The starting design was a 94-residue helical minibinder that lay with its second and third helices against the ribonuclease VapC from Candidatus Gottesmanbacteria.

Target sequence: MIVLLDTNILIDFFHDNPRAVALMKSLEGKQLRVSALTIMEIIHGAHKTKTPERYISEFKNFLADFSVDVWPIDEVVATRCGELLAVMEGHGIRLGVVDALLAATALYHKCSIVSGDRAFRKVPGLDVYPSA

Starting design: DDLFDELEELLDEIDSDLFKRMLKRILERVREAVRNKSPRKEVEFVMRRFLRRVNAYAKESLDSGGDSSGRANARKLLRLARRLAGDYRVDFDL

Folding the sequences together gives this model.
Amino acid sequence: MIVLLDTNILIDFFHDNPRAVALMKSLEGKQLRVSALTIMEIIHGAHKTKTPERYISEFKNFLADFSVDVWPIDEVVATRCGELLAVMEGHGIRLGVVDALLAATALYHKCSIVSGDRAFRKVPGLDVYPSA
Amino acid sequence: DDLFDELEELLDEIDSDLFKRMLKRILERVREAVRNKSPRKEVEFVMRRFLRRVNAYAKESLDSGGDSSGRANARKLLRLARRLAGDYRVDFDL
Repeated sequence: MIVLLDTNILIDFFHDNPRAVALMKSLEGKQLRVSALTIMEIIHGAHKTKTPERYISEFKNFLADFSVDVWPIDEVVATRCGELLAVMEGHGIRLGVVDALLAATALYHKCSIVSGDRAFRKVPGLDVYPSA
Repeated sequence: DDLFDELEELLDEIDSDLFKRMLKRILERVREAVRNKSPRKEVEFVMRRFLRRVNAYAKESLDSGGDSSGRANARKLLRLARRLAGDYRVDFDL
């Protein structure tokens, strides 16, 4: 079973958040993915710290230790995202562009998104881990 | 050296392959920093990182209500990791 990790799970894990630690342990045996958007978010966040190189190293070690592959944002995902935004706006639901791209990625690959953000539970057809 | 071996044996007993790989890799970095006589700041950095990750894993294992042997393993892991840091005079408590 493949799951897509939301960036906030990684950030919380890097800070030893007990919920994120428990969540990662519960993913034992699953195939883990992140979006290229997560790379952008991690690099951006790292350069707000006094030691960007150490933060980026933590991220790279996470990918290696947990065997996490990176999924691109390509034309197919972008098309899916545009369609998703239109549907959700028609229902009066707002989702930020980054979250919409993550949701579109998970929908295209037919996998669950791992997130604590309740906004993802409003996305039609999107499986959110853990289950509500 | 004996603590490193004891810690590695204990890590081999944990039930998570994900956390086992991570913790063993960090422990090996600590061992290398000590063996290579790396600068004091580097030894402190990798040691604190090991302690933080061990503490996070041990707290989750104790909180999850696993069997008594898993909880005993988690407590021993934390105790040995703190003893290792102490042997190298690394400040590690928060």

Binder helix 2 set L18, F19 and M22 on a hydrophobic patch formed by target F13, V21, M24 and F66, and its first turn hydrogen-bonded to target E28. Arginines along both helices faced target D16, E58 and D65, while the far end of helix 3 met target K25. All structures and outcomes here were computed, and none was checked by experiment.

Trial 1 made F19L in helix 2, where the phenylalanine rested on target F13, V21, M24 and K25. The predicted verdict was a large loss. The mutant could not be placed on the target with confidence, so its contacts were unknown. Leucine may have been too small to span the patch.

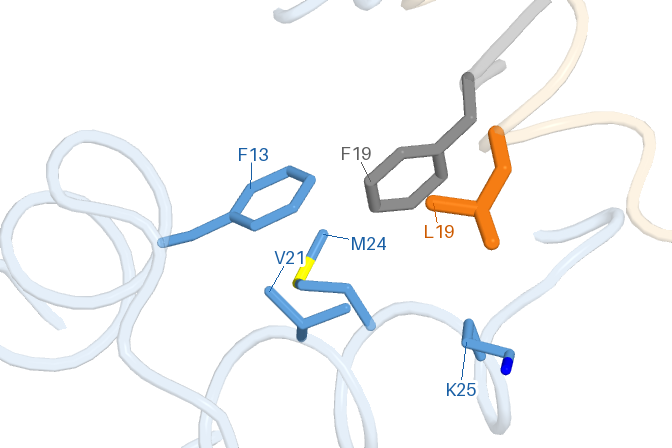
F19L beside target F13, V21, M24 and K25, with the old side chain gray, the new one orange and target residues blue. The close-ups each come from a single predicted structure, whose polar contacts are dashed; the text goes by what most predictions agree on, which may be fewer bonds.

Trial 2 made Y57W in helix 3, where the tyrosine lay against target K25. The prediction placed it below the running best, still the starting design. Tryptophan also lay against K25, and binder R53 gained contact with target F14, but binder E60 lost its salt bridge to K25. The larger ring may have unsettled the packing around the lysine.

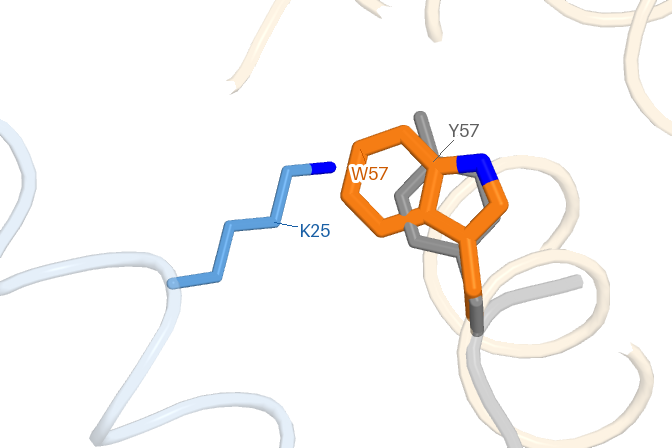
Y57W with target K25.

Trial 3 made M22H in helix 2, where the methionine touched target F13, F66 and D65. With histidine there, predicted affinity rose sharply, and M22H was carried forward. The ring kept all three contacts and added a hydrogen bond to D65. Binder R29 now reached target N61, and binder R25 left N61 and bonded to the backbone of target A64, while binder R53 lost its bond to the F13 backbone. Histidine probably suited this border between aromatic and acidic residues because it can both pack and donate a hydrogen bond.

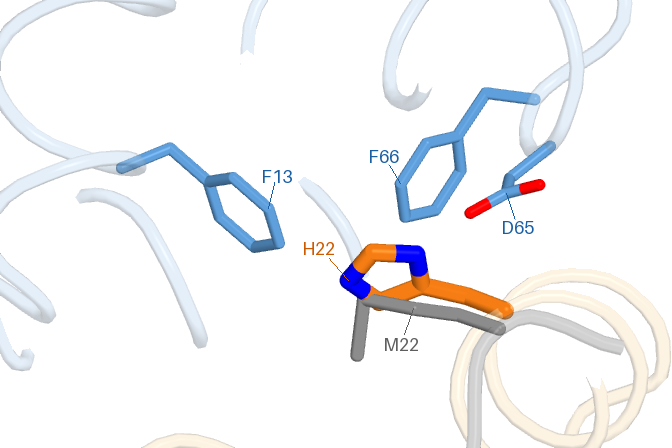
M22H with target F13, D65 and F66.

Trial 4 made F19L again, now alongside H22, with the phenylalanine touching target F13, V21, M24, K25 and F66. Once leucine was introduced, the design became a much weaker binder in the model. Leucine reached V21, K25 and F66 but not F13 or M24. Binder Y57 and E60 also lost packing, despite a new salt bridge from binder D15 to target K25. Both trials at this position suggested that the patch needed the breadth of an aromatic ring.

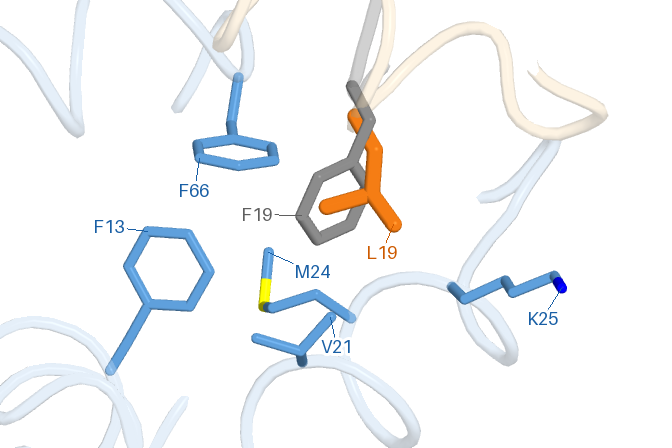
F19L with target F13, V21, M24, K25 and F66.

Trial 5 made I26M in helix 2, at a residue with no lasting contact with the target. The computed verdict was a gain, and M26 joined H22 in the running best. Methionine made no lasting contact either. Binder R53 recovered its bond to the backbone of target F13, and binder R49 stopped packing against target E58. A shift in how the helices sat together is possible, but the contacts gave no clear explanation.

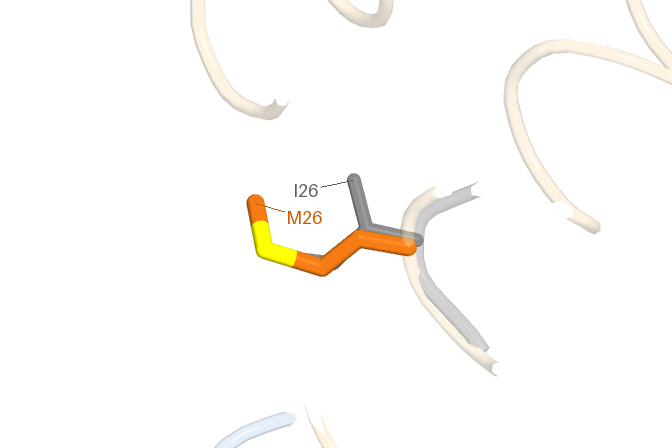
I26M, with no target residue near enough to draw.

Trial 6 made E60H in helix 3, where the glutamate touched target V21 and A22 and formed a salt bridge with K25. The prediction put it level with the running best, which stayed unchanged. Histidine lay against A22 and K25 without the salt bridge, and binder S61 lost its hydrogen bond to K25. These polar links apparently added little, or the new packing made up for them.

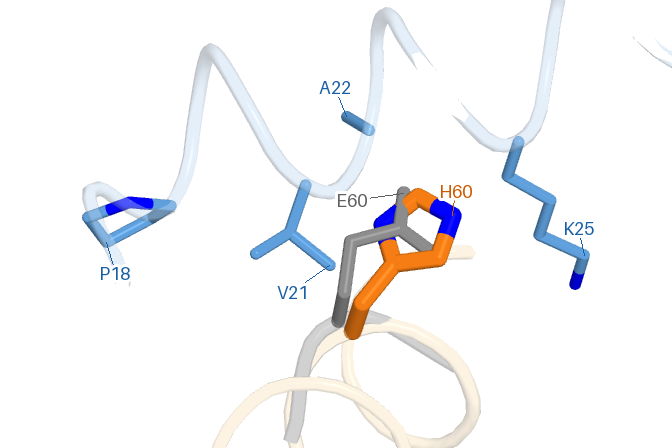
E60H with target P18, V21, A22 and K25.

Trial 7 made S64E in helix 3, where the serine had no persistent target contact. With glutamate in place, predicted affinity held, and the mutation was not kept. The new side chain formed a salt bridge with target K25. That lysine already had polar partners, so another probably offered little.

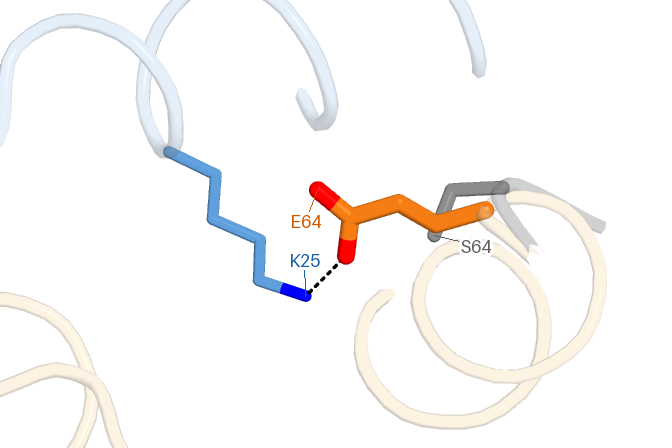
S64E with target K25.

Trial 8 made L3I in helix 1, away from the interface. The modelled binder became neither tighter nor weaker, and leucine stayed. Isoleucine did not reach the target either, so this swap between similar side chains probably left the binding face alone.

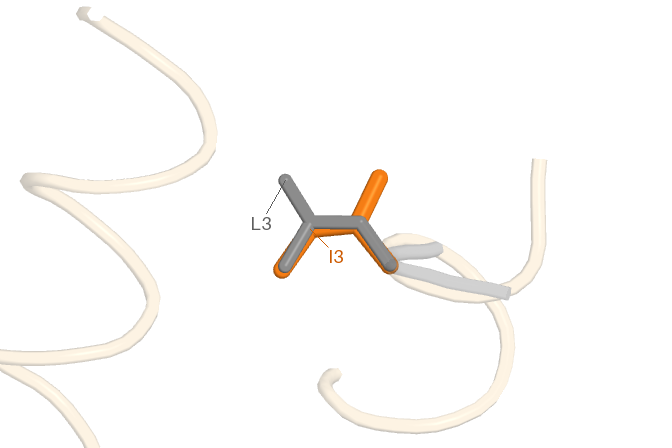
L3I, with no target residue close enough to show.

Trial 9 made R25N in helix 2. The arginine lay against target D65, formed a salt bridge with it and bonded to the backbone of target A64. The predicted verdict was neutral, and arginine stayed. Asparagine still packed against D65 and hydrogen-bonded to it, which suggested that a small polar contact could stand in for the charge pair.

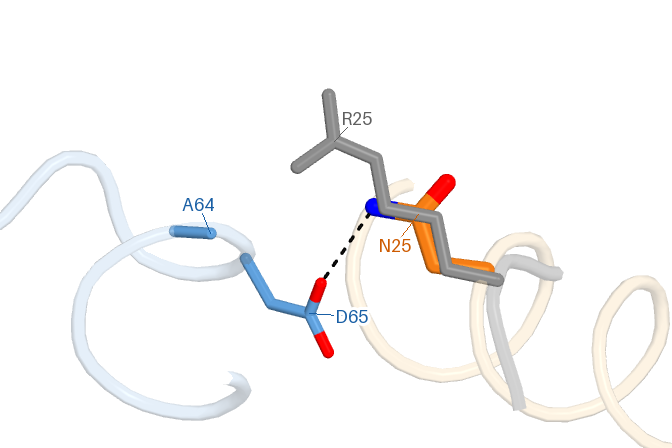
R25N with target A64 and D65.

Trial 10 made R49F in helix 3, where the arginine formed salt bridges with target D16 and E58 and bonded to the backbone of target F14. It ranked below the running best in the prediction. Phenylalanine only packed against E58, as binder F45 now did too. The salt bridges from binder R53 to target E58 and from binder E42 to target R54 also disappeared. Surrounding an acid with nonpolar rings while removing its charged partners was the likely cost.

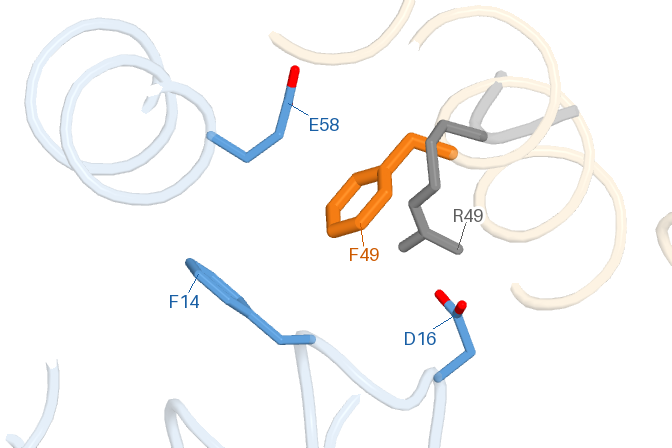
R49F with target F14, D16 and E58.

Trial 11 made R29E in helix 2, where the arginine touched target N61 and paired with D65. With the charge reversed, expected affinity held, and the running best stood. Glutamate made no lasting target contact. Binder R25 traded its bond to target A64 for packing on N61, and binder R49 lost its links to target F14 and D16. R29 seemed dispensable, perhaps because binder H22 and R25 still engaged D65.

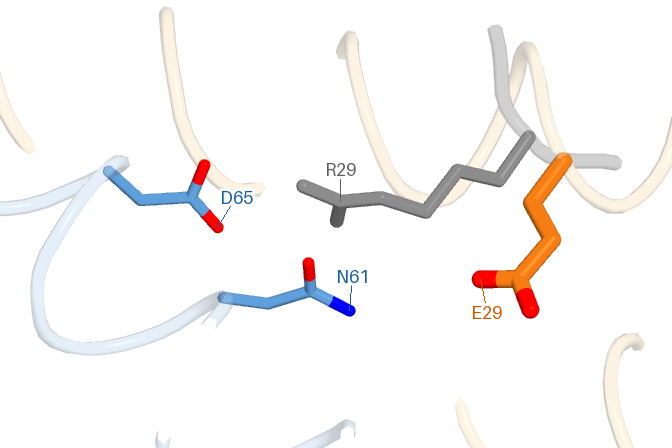
R29E with target N61 and D65.

Trial 12 made R53M in helix 3. The arginine lay against target F13, bonded to its backbone and formed salt bridges with target D16 and E58. Once methionine was introduced, the design became a weaker predicted binder. It kept the F13 packing but none of the polar links, so a long nonpolar chain apparently could not replace the charged tip.

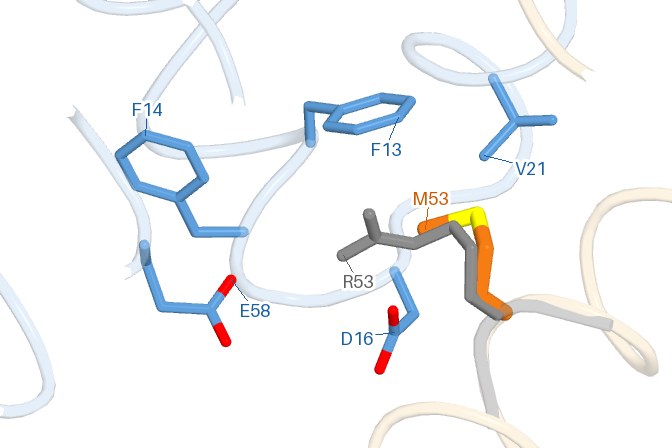
R53M with target F13, F14, D16, V21 and E58.

Trial 13 made R53S, replacing the same arginine between target F13, D16 and E58. The computed verdict was a loss. Serine only grazed D16. Together with the methionine result, this suggested that the position needed both reach and positive charge.

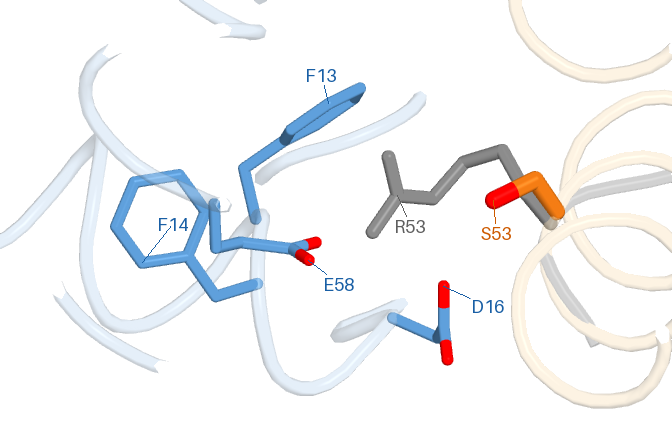
R53S with target F13, F14, D16 and E58.

Trial 14 made R21L in helix 2, where the arginine hydrogen-bonded to target S67 and the backbone of target D65. The model placed it below the running best. Leucine made only a glancing contact with D65. Its side chain cannot form hydrogen bonds, which probably left this edge of the interface unfastened.

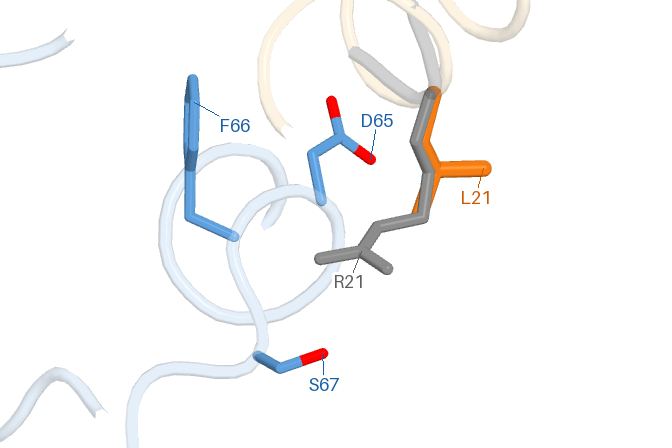
R21L with target D65, F66 and S67.

Trial 15 made E60S, replacing the glutamate that touched target V21 and A22 and paired with K25. With serine there, predicted affinity held, and glutamate was retained. Serine lay against K25 and hydrogen-bonded to it. As with histidine, contact with the lysine seemed sufficient without a negative charge.

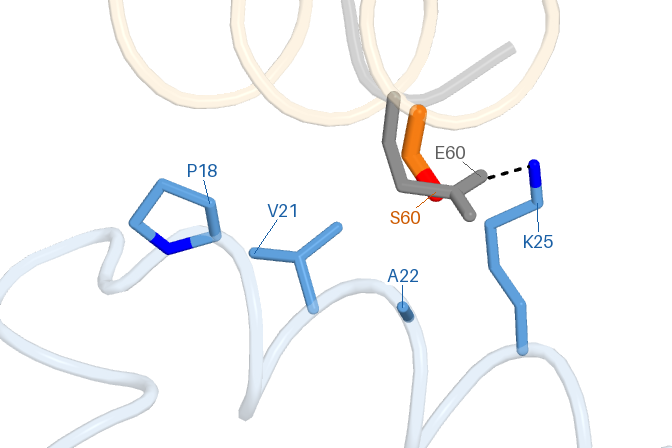
E60S with target P18, V21, A22 and K25.

Trial 16 made R25Y, at the arginine that engaged target D65 and the A64 backbone. Once tyrosine was introduced, the modelled binder became far weaker. The ring lay against target N61 and D65 and hydrogen-bonded to N61, while binder R29 lost its contacts with both. That alone was a poor explanation, since R29E had been tolerated. Unlike arginine or asparagine, tyrosine made no polar link to D65, and its bulk may have crowded the aspartate.

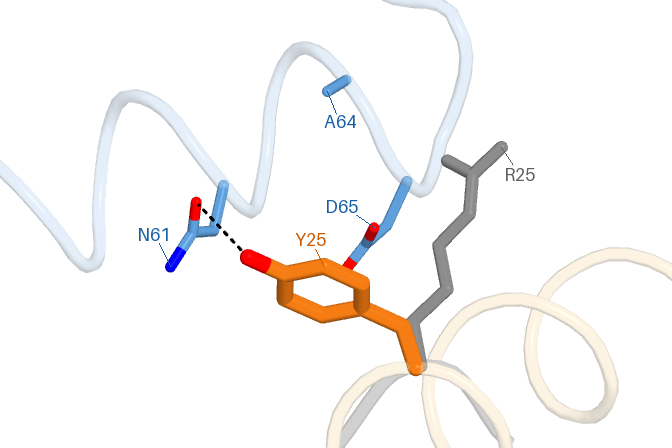
R25Y with target N61, A64 and D65.

Trial 17 made F45E in helix 3, where the phenylalanine rested on target R54. The predicted verdict was neutral, and phenylalanine stayed. Glutamate kept the packing and formed a salt bridge with R54, while binder E42 lost its own. Binder R49 bonded to the R54 backbone and gave up its links to target F14 and D16. One charge pair probably just replaced another.

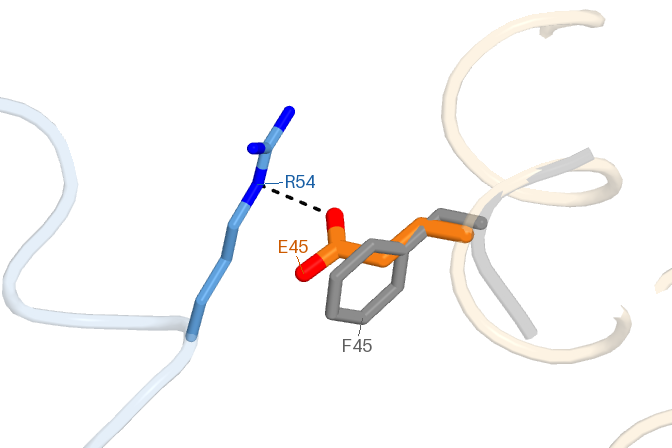
F45E with target R54.

The best design overall carried M22H and I26M. It had a confidently modelled interface and was predicted to bind far better than the start.

Final design: DDLFDELEELLDEIDSDLFKRHLKRMLERVREAVRNKSPRKEVEFVMRRFLRRVNAYAKESLDSGGDSSGRANARKLLRLARRLAGDYRVDFDL

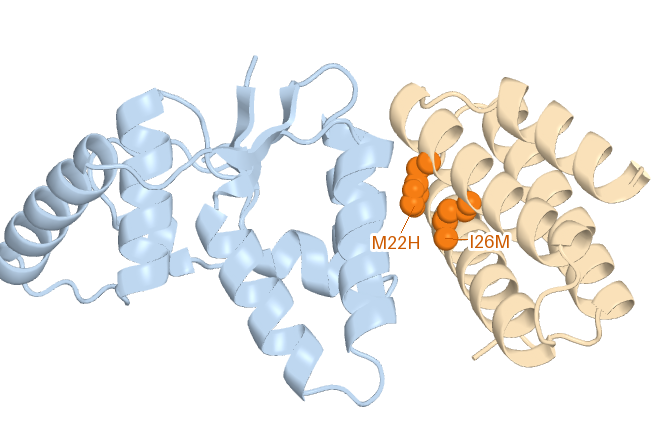
The final complex, with the target pale blue, the binder pale orange and the side chains changed from the start as orange spheres.

The predictions favored a hydrophobic center ringed by hydrogen-bond donors and positive charge. At the center, they favored phenylalanine at binder position 19, covering target F13, V21 and M24, and histidine at 22, packing on target F13 and F66 while bonding to D65. Methionine at 26 helped without touching the target. Around the center, they favored arginines at binder positions 49 and 53 for target D16 and E58, and at 21 for target S67 and the D65 backbone. Position 25 accepted arginine or asparagine as a polar partner for D65.

Binder positions 3, 29, 45, 60 and 64 tolerated the mutations tried, and new salt bridges to target K25 or R54 brought no predicted gain. The changes to avoid, by these predictions, were shrinking F19 to leucine, placing bulkier rings at 25 or 57, and replacing the arginines at 21, 49 or 53 with side chains unable to make their polar contacts.